Engineer: The target is a metallophosphoesterase from Lachnoclostridium, possibly just one domain of it.

Target sequence: MTYFTADLHLGYKKILKFRKHFNDVQSMDSSIISLWNEKVRDKDEVYILGDLTHQSIDVNTTINYIEKLNGKKHLIIGNHDAHLITNPKFRHYFKSIDWMEMLKFNNNMLTLCHFPLVEWTDSHRNVGEGKSLHLYGHTHDSKTEGVYEFLKENYPYALNVGVDINHFEPVTLEECKRNNATFFKI

Starting binder, a 63-residue minibinder: MGEKLTTKELVELVAKQIKVILSQMYFMSKYGEKVLSPKEREEYLNDIINQIKNIEKILKDAQ

Structure prediction before any mutation:
């Protein structure tokens, strides 16, 4: 199985002001790790589209989180990961690390980037369900005006894989499509 | 791997980071004022500045 996720922010206490269901950072981290490991097996692959922790979290602490997560991991670098990416001990835990990746998956071409893109390879040729999709994170569950409407307008061709709209678990492409439809009220 | 990045790998990583930065700048130019609050625009600019500082650090550490 191949899963997608983003914006875990493990160990980052300040994210709790936006994730008010969690009482503290320890319970948030435990919940995210448990939900991941209930779903992801060691042979499965997970593409993490950035913001695994935060730049305030040191590399050794980040490695301790990674060691608790099942599966073969790929990192698409987010704006809070950059301090980690040259460390050999950190890189050891990932099959790939890049700022952007194109992935042929089933009958789709996926453009993976932490940030929502205006356009991507063949994005202007999409009709119906589309064949060239973009997966992103970064925006969490924000419904502020222009950002929400911009992202909604690109559904189903651009999909948010961030935990905040995906029940705090890694998702398949099909689960992601359903969760995004719910988030955008489609 | 736990291996040090080769020069080729480093150039490729930085080139991809620059591509991402350009995509962010294109978004800001086309949609920034229309879709982002002043605070969100400032955050996006700060993220770009921090990415540039990260490139400098990556290149320094690779020597």
């Amino acid at each position: 199985m191949t899963y997608f996720t983003a914006d875990l922010h493990l160990g980052y206490k300040k994210i709790l002001k936006f994730r008010k269901h969690f009482n503290d950072v320890q319970s948030m981290d435990s919940s995210i790790i448990s939900l991941w490991n209930e779903k992801v097996r060691d042979k499965d692959e997970v593409y993490i589209l950035g913001d695994l922790t935060h730049q305030s979290i040191d590399v050794n602490t980040t490695i301790n989180y990674i060691e608790k997560l099942n599966g073969k991991k790929h990192l698409i670098i987010g704006n809070h990961d950059a301090h980690l990416i040259t460390n050999p001990k950190f890189r050891h835990y990932f099959k790939s690390i890049d700022w952007m990746e194109m992935l042929k998956f089933n009958n789709n071409m996926l453009t993976l980037c932490h940030f929502p893109l205006v356009e991507w390879t063949d994005s202007h040729r999409n009709v119906g369900e589309g064949k060239s999709l973009h997966l992103y994170g970064h925006t969490h569950d924000s419904k502020t005006e222009g950002v929400y409407e911009f992202l909604k307008e690109n559904y189903p061709y651009a999909l948010n894989v961030g935990v905040d709209i995906n029940h705090f678990e890694p998702v398949t492409l099909e689960e992601c499509k359903r969760n995004n439809a719910t988030f955008f009220k489609i | 791997m736990g291996e040090k990045l080769t020069t080729k790998e480093l150039v490729e990583l930085v080139a991809k980071q620059i591509k991402v930065i350009l995509s962010q700048m294109y978004f800001m130019s086309k949609y920034g004022e229309k879709v982002l609050s002043p605070k969100e625009r400032e955050e996006y600019l700060n993220d770009i500045i921090n990415q540039i500082k990260n490139i400098e650090k990556i290149l320094k550490d690779a020597q």

How does the binder sit?

Analyst: Every structure and binding effect here comes from computation, not measurement. The binder has two helices. On the first, L13, K16, Q17 and V20 gather around the target's W99, with K16 forming a salt bridge to its D98. Further along, Y26, F27, Y31 and V35 cover the target's V118 and F150 region. The second helix meets the target's N79, A82, I85 and T86. Each variant is compared with the template, the best design so far.

Engineer: F27 lies against the target's V118 and F150, and N54, in the second helix, against its A82. Do F27Y and N54F together make a weaker binder?

Analyst: Yes, the prediction is much weaker, with no reliable placement on the target. A buried hydroxyl or a crowded ring could be responsible, but the pairing hides which.

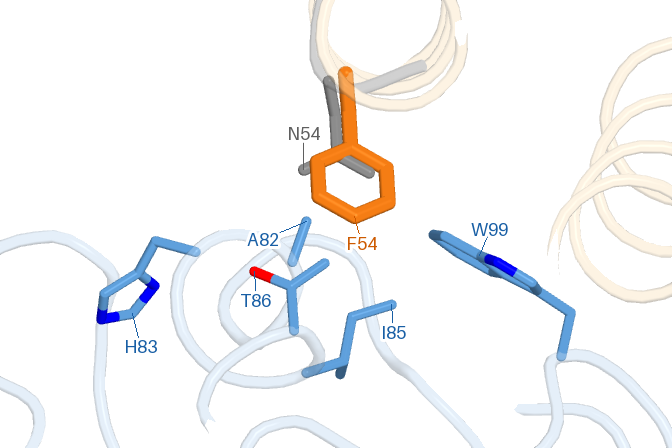
N54F by the target's A82, H83, I85, T86 and W99, with the old side chain gray, the new one orange and target residues blue. The close-ups each come from a single predicted structure, whose polar contacts are dashed; the text goes by what most predictions agree on, which may be fewer bonds.

Engineer: M28, in the first helix, has no consistent target contact. Does M28Y undermine what the template does well?

Analyst: Yes, it is predicted to, and the binding pose becomes uncertain. With no direct contact to lose, the contacts don't explain why.

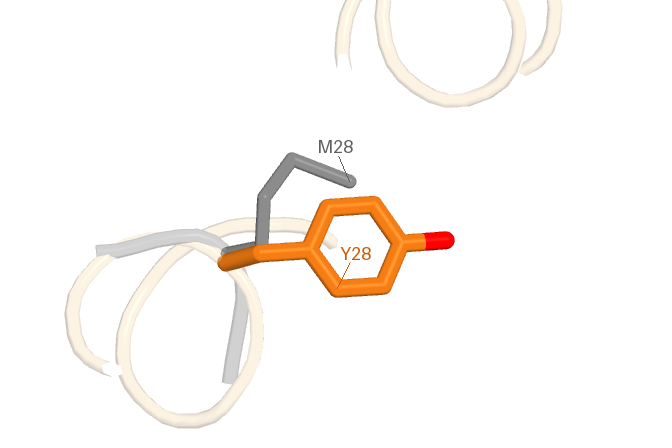
M28Y, with no target residue close enough to draw.

Engineer: Q17, in the first helix, rests on the target's W99. Would Q17V count as affinity maturation?

Analyst: No, predicted affinity erodes sharply, and no dependable pose emerges. Valine branches close to the backbone, which may fit poorly against the tryptophan ring.

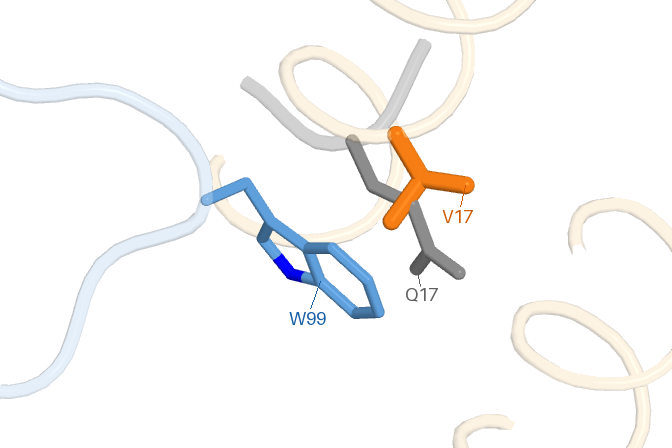
Q17V beside the target's W99.

Engineer: L36, in the loop between the helices, grazes the target's V147. What's the likely effect of L36Y?

Analyst: Likely a large loss in binding, and the complex can't be modelled with confidence. Tyrosine may be too bulky for this turn.

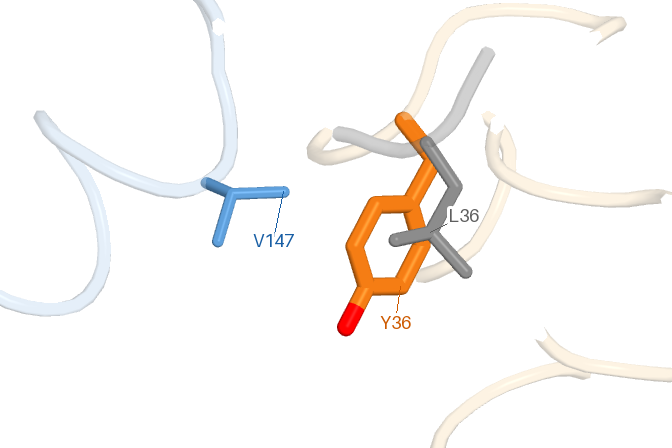
L36Y near the target's V147.

Engineer: Q24, in the first helix, leans on the target's F115. How would Q24N alter engagement?

Analyst: It weakens predicted engagement. Asparagine is a carbon shorter and only brushes F115, so reach probably matters. The binder's D61 picks up the target's T86, but its V20, D47 and I58 each lose a contact.

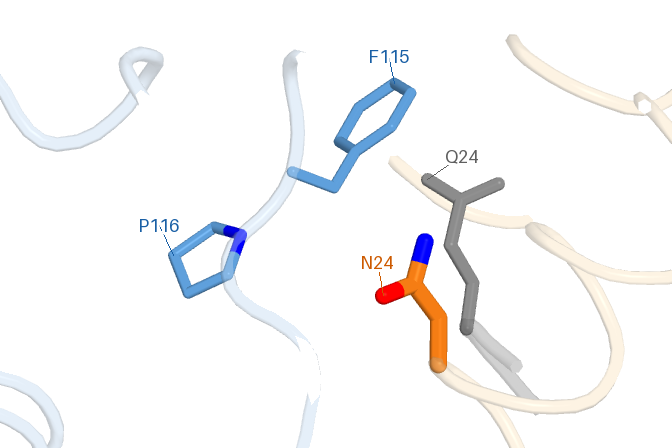
Q24N with the target's F115 and P116.

Engineer: Y44, in the second helix, makes no lasting contact with the target. I wonder whether Y44A gives a weaker binder.

Analyst: It's predicted to be stronger, in fact, and becomes the template. Alanine makes no steady contact either, and the binder's D47 stops resting on the target's N79, so the contacts don't account for the gain. Alanine's preference for helices may help.

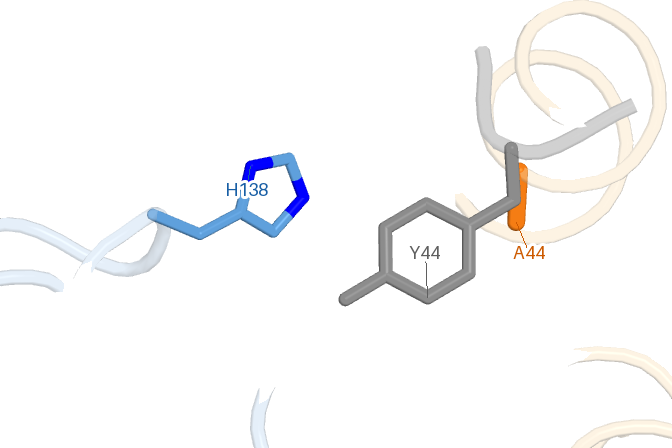
Y44A near the target's H138.

Engineer: L5, in the N-terminal loop, sits against the target's R91. Does L5E undermine the new template?

Analyst: Yes, severely, by prediction, leaving no trustworthy pose. Glutamate might seem a natural partner for arginine, but leucine probably uses the nonpolar stem of that side chain, which a carboxylate covers poorly.

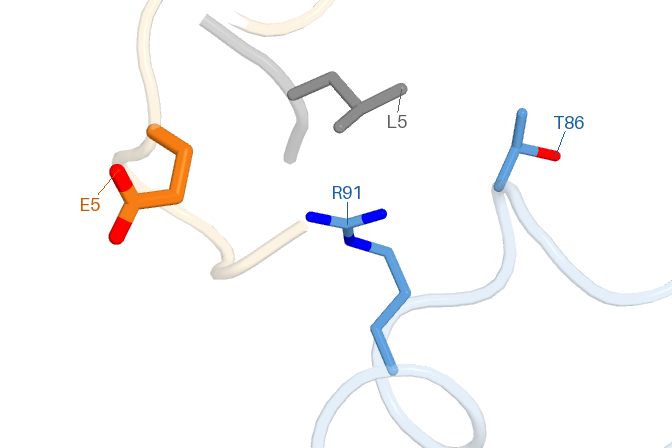
L5E laid onto the earlier design's pose, with the target's T86 and R91.

Engineer: S23, in the first helix, just reaches the target's L117. Is S23R an affinity-maturing change?

Analyst: No, modelled affinity erodes. Arginine meets the target's M100 and L117 and hydrogen-bonds to its E119 backbone, but the binder's V20 loses M100. The long side chain may gain its contacts at a neighbor's expense.

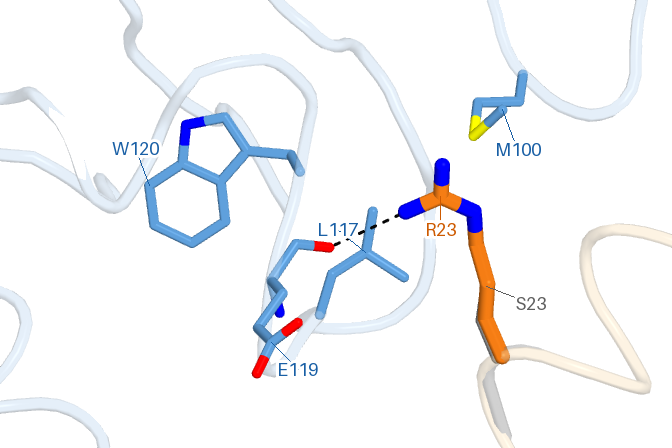
S23R among the target's M100, L117, E119 and W120.

Engineer: Y31, late in the first helix, covers the target's V118 and F150. What should I expect from Y31F?

Analyst: Likely a loss in binding. The ring keeps both partners and the binder's Q51 gains the target's F115, while K16 loses its packing against the target's D98. The hydroxyl seems useful, though these contacts don't show how.

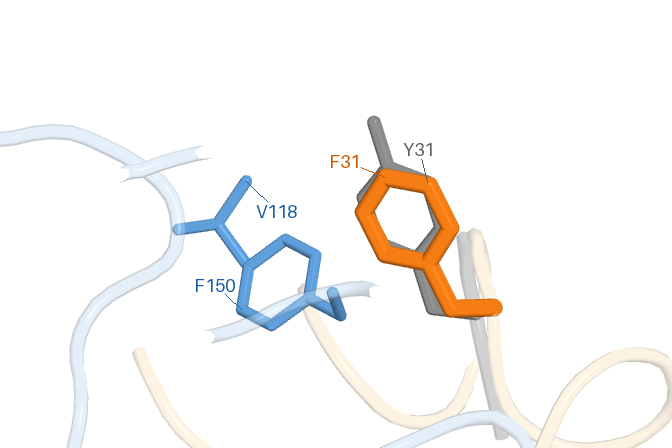
Y31F against the target's V118 and F150.

Engineer: K19, in the first helix, touches the target's M100, and Q51, in the second, skims its W99 and F115. What do K19T and Q51Y together do to engagement?

Analyst: They weaken it greatly in the prediction, and the pose is unresolved. Threonine may fall short of M100, or tyrosine may crowd the target's aromatic rings; neither is isolated.

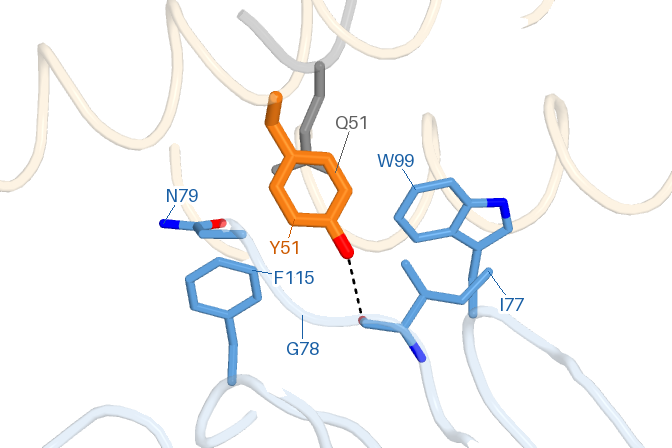
Q51Y near the target's I77, G78, N79, W99 and F115.

Engineer: Back to L5 and its contact with the target's R91. Does L5A make the binder weaker?

Analyst: Yes, far weaker as modelled, with no convincing placement. Since both a charged and a small replacement fare badly, this position probably needs nonpolar bulk.

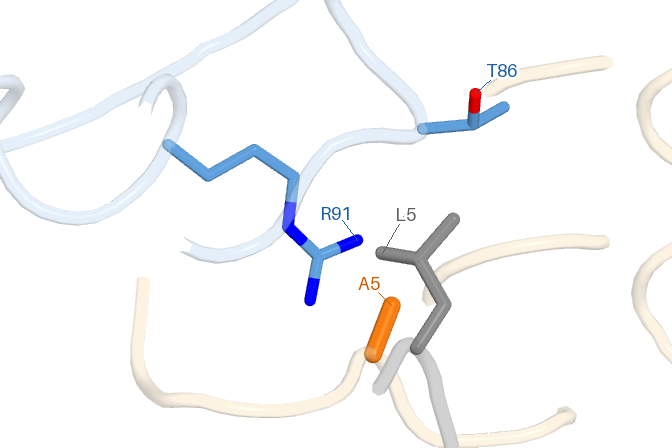
L5A with the target's T86 and R91.

Engineer: Q24 meets the target's F115, and V35, ending the first helix, meets its G146, V147 and F150. Does combining Q24N with V35A undermine the template?

Analyst: Yes, the predicted damage is large, and no firm pose remains. Both changes shorten contacting side chains. Q24N already looked unfavorable alone on the earlier template, so V35A's share is unclear.

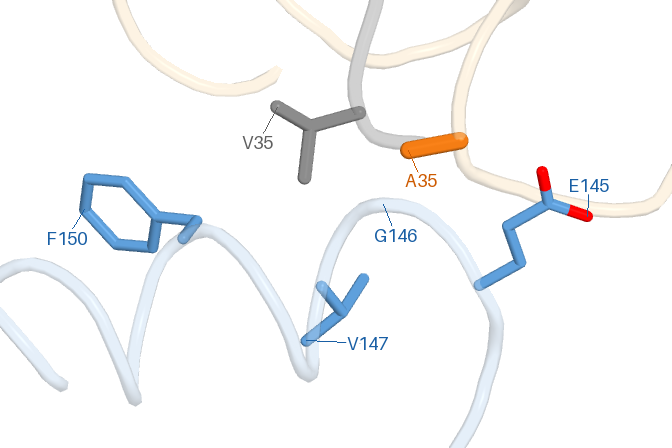
V35A by the target's E145, G146, V147 and F150.

Engineer: Q17 still rests on the target's W99. Would Q17G mature affinity?

Analyst: Yes, predicted affinity rises greatly, and this becomes the template. Glycine hardly contacts W99, but the backbone of the binder's L13 now hydrogen-bonds to it. The binder's M1 forms a backbone hydrogen bond with the target's F94, and Q51 settles on its F115, though K16 and I58 each lose a contact. Removing the side chain probably lets the helix nestle against W99, which branched valine would obstruct.

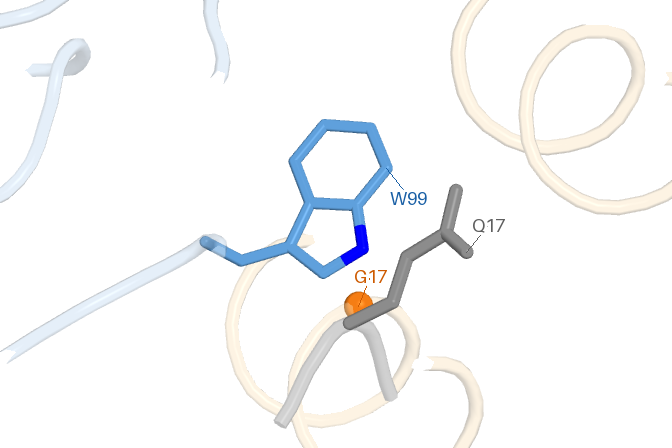
Q17G beside the target's W99.

Engineer: F27 lies on the target's V118 and F150, and Q51 now on its W99 and F115. What's the likely effect of F27K with Q51L?

Analyst: Likely a gain in binding, and both are carried into the template. Each keeps its partners: lysine's carbon chain can stand in for a ring, and leucine suits an aromatic surface. The binder also gains hydrogen bonds, from Q24 to the target's P116 backbone and from Y31 to its E153, while L36 meets its G146. Neither change can be credited alone.

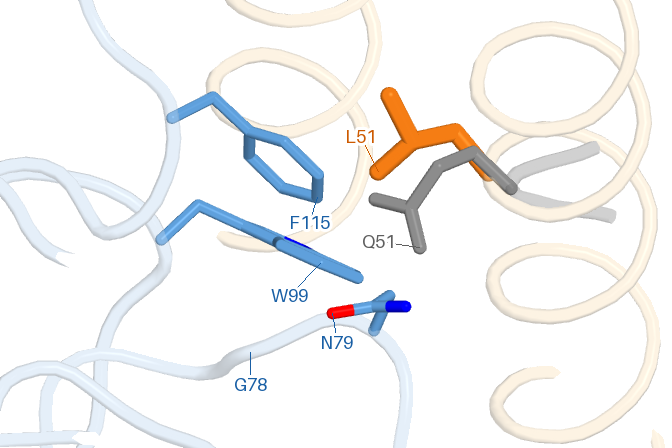
Q51L with the target's G78, N79, W99 and F115.

Engineer: M28 still has no regular partner on the target. How would M28Y affect engagement on this template?

Analyst: It weakens modelled engagement greatly. Tyrosine grazes the target's V118 and the pose shifts. The binder's G2 and E3 gain contacts around the target's P88, R91 and H92, but M1 loses its R91, L13 its packing on W99, and K16 its bond to the M100 backbone. The ring may disturb how the helix is seated.

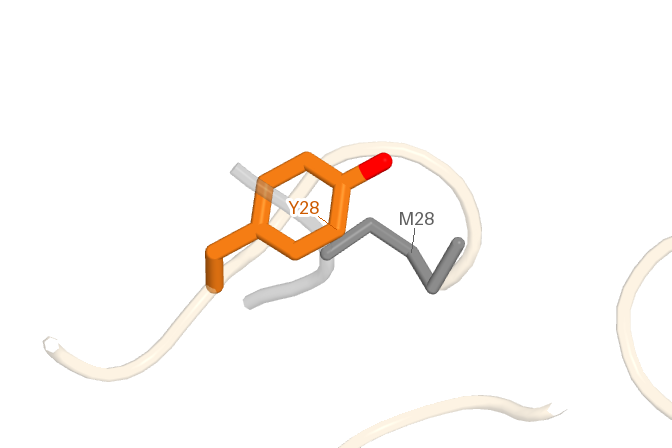
M28Y, with no target residue in drawing range.

Engineer: K27 stretches across the target's V118 and F150. Is the binder weaker with K27R?

Analyst: It's predicted to be about equivalent, so the template keeps lysine. Arginine holds the same partners, presumably through its similar carbon stem. The binder's G2 gains a backbone hydrogen bond to the target's R91, while V20 loses its M100.

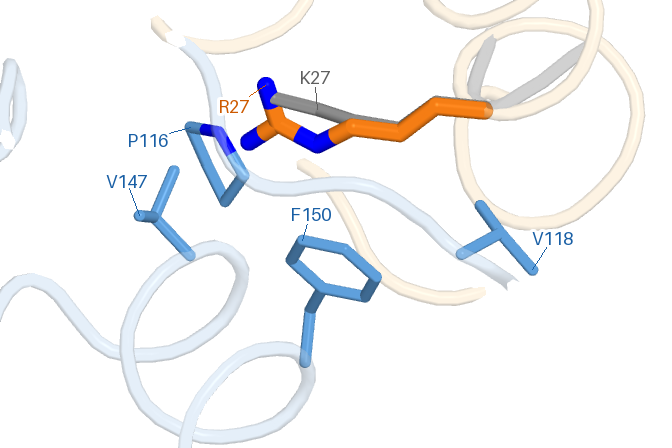
K27R among the target's P116, V118, V147 and F150.

Engineer: V35 now touches the target's G146, while A44 has no stable contact. Do V35I and A44Y together undermine the template?

Analyst: Yes, heavily, according to the prediction. Isoleucine adds the target's F150, the binder's I55 reaches its W99, and Y44 again finds no steady partner. But V20 loses the target's M100, and Y26 loses its V118 and E119. Restoring tyrosine reverses an earlier gain and may explain part of this, though V35I isn't isolated.

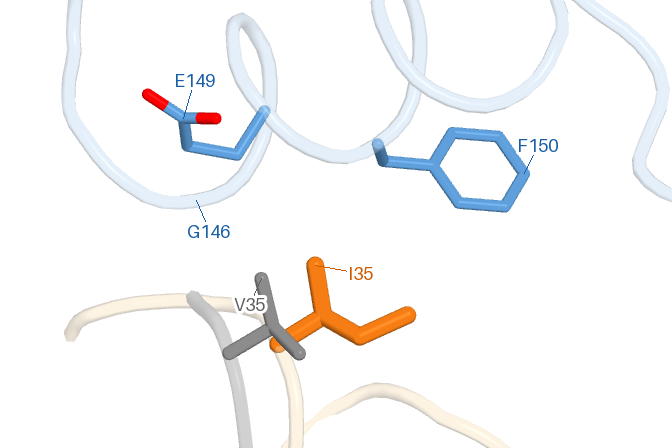
V35I by the target's G146, E149 and F150.

Engineer: Which design comes out best overall?

Analyst: The one carrying Q17G, F27K, Y44A and Q51L. It is predicted to bind far better than the start, with a confidently modelled interface.

Its sequence: MGEKLTTKELVELVAKGIKVILSQMYKMSKYGEKVLSPKEREEALNDIINLIKNIEKILKDAQ

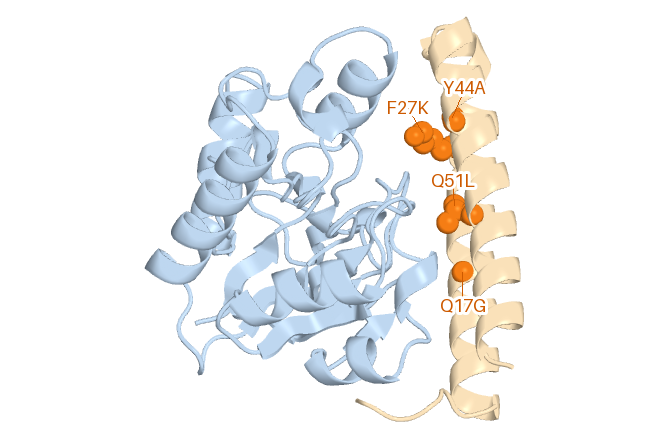
The final complex, with the target pale blue, the binder pale orange and side chains that differ from the start as orange spheres.

Engineer: So what does this target want from a binder?

Analyst: The predictions favor a close, largely nonpolar fit around the target's W99, M100 and F115. That comes from the binder's L13, V20 and L51, with glycine leaving room at 17, K16 pairing with the target's D98, and glutamine at 24 reaching its F115 and P116.

Over the target's V118 and F150, they favor Y26, lysine or arginine at 27, and tyrosine at 31, whose hydroxyl can bond to the target's E153. The binder's V35, L36 and E40 cover the stretch around the target's G146. At the other end, leucine at 5 suits the target's R91, while position 44 does better with alanine than tyrosine.

They disfavor glutamate or alanine at 5, valine at 17, arginine at 23, asparagine at 24, phenylalanine at 31, and tyrosine at 28 or 36. Added bulk can make new contacts and still lower predicted binding, apparently by unseating the ones already there.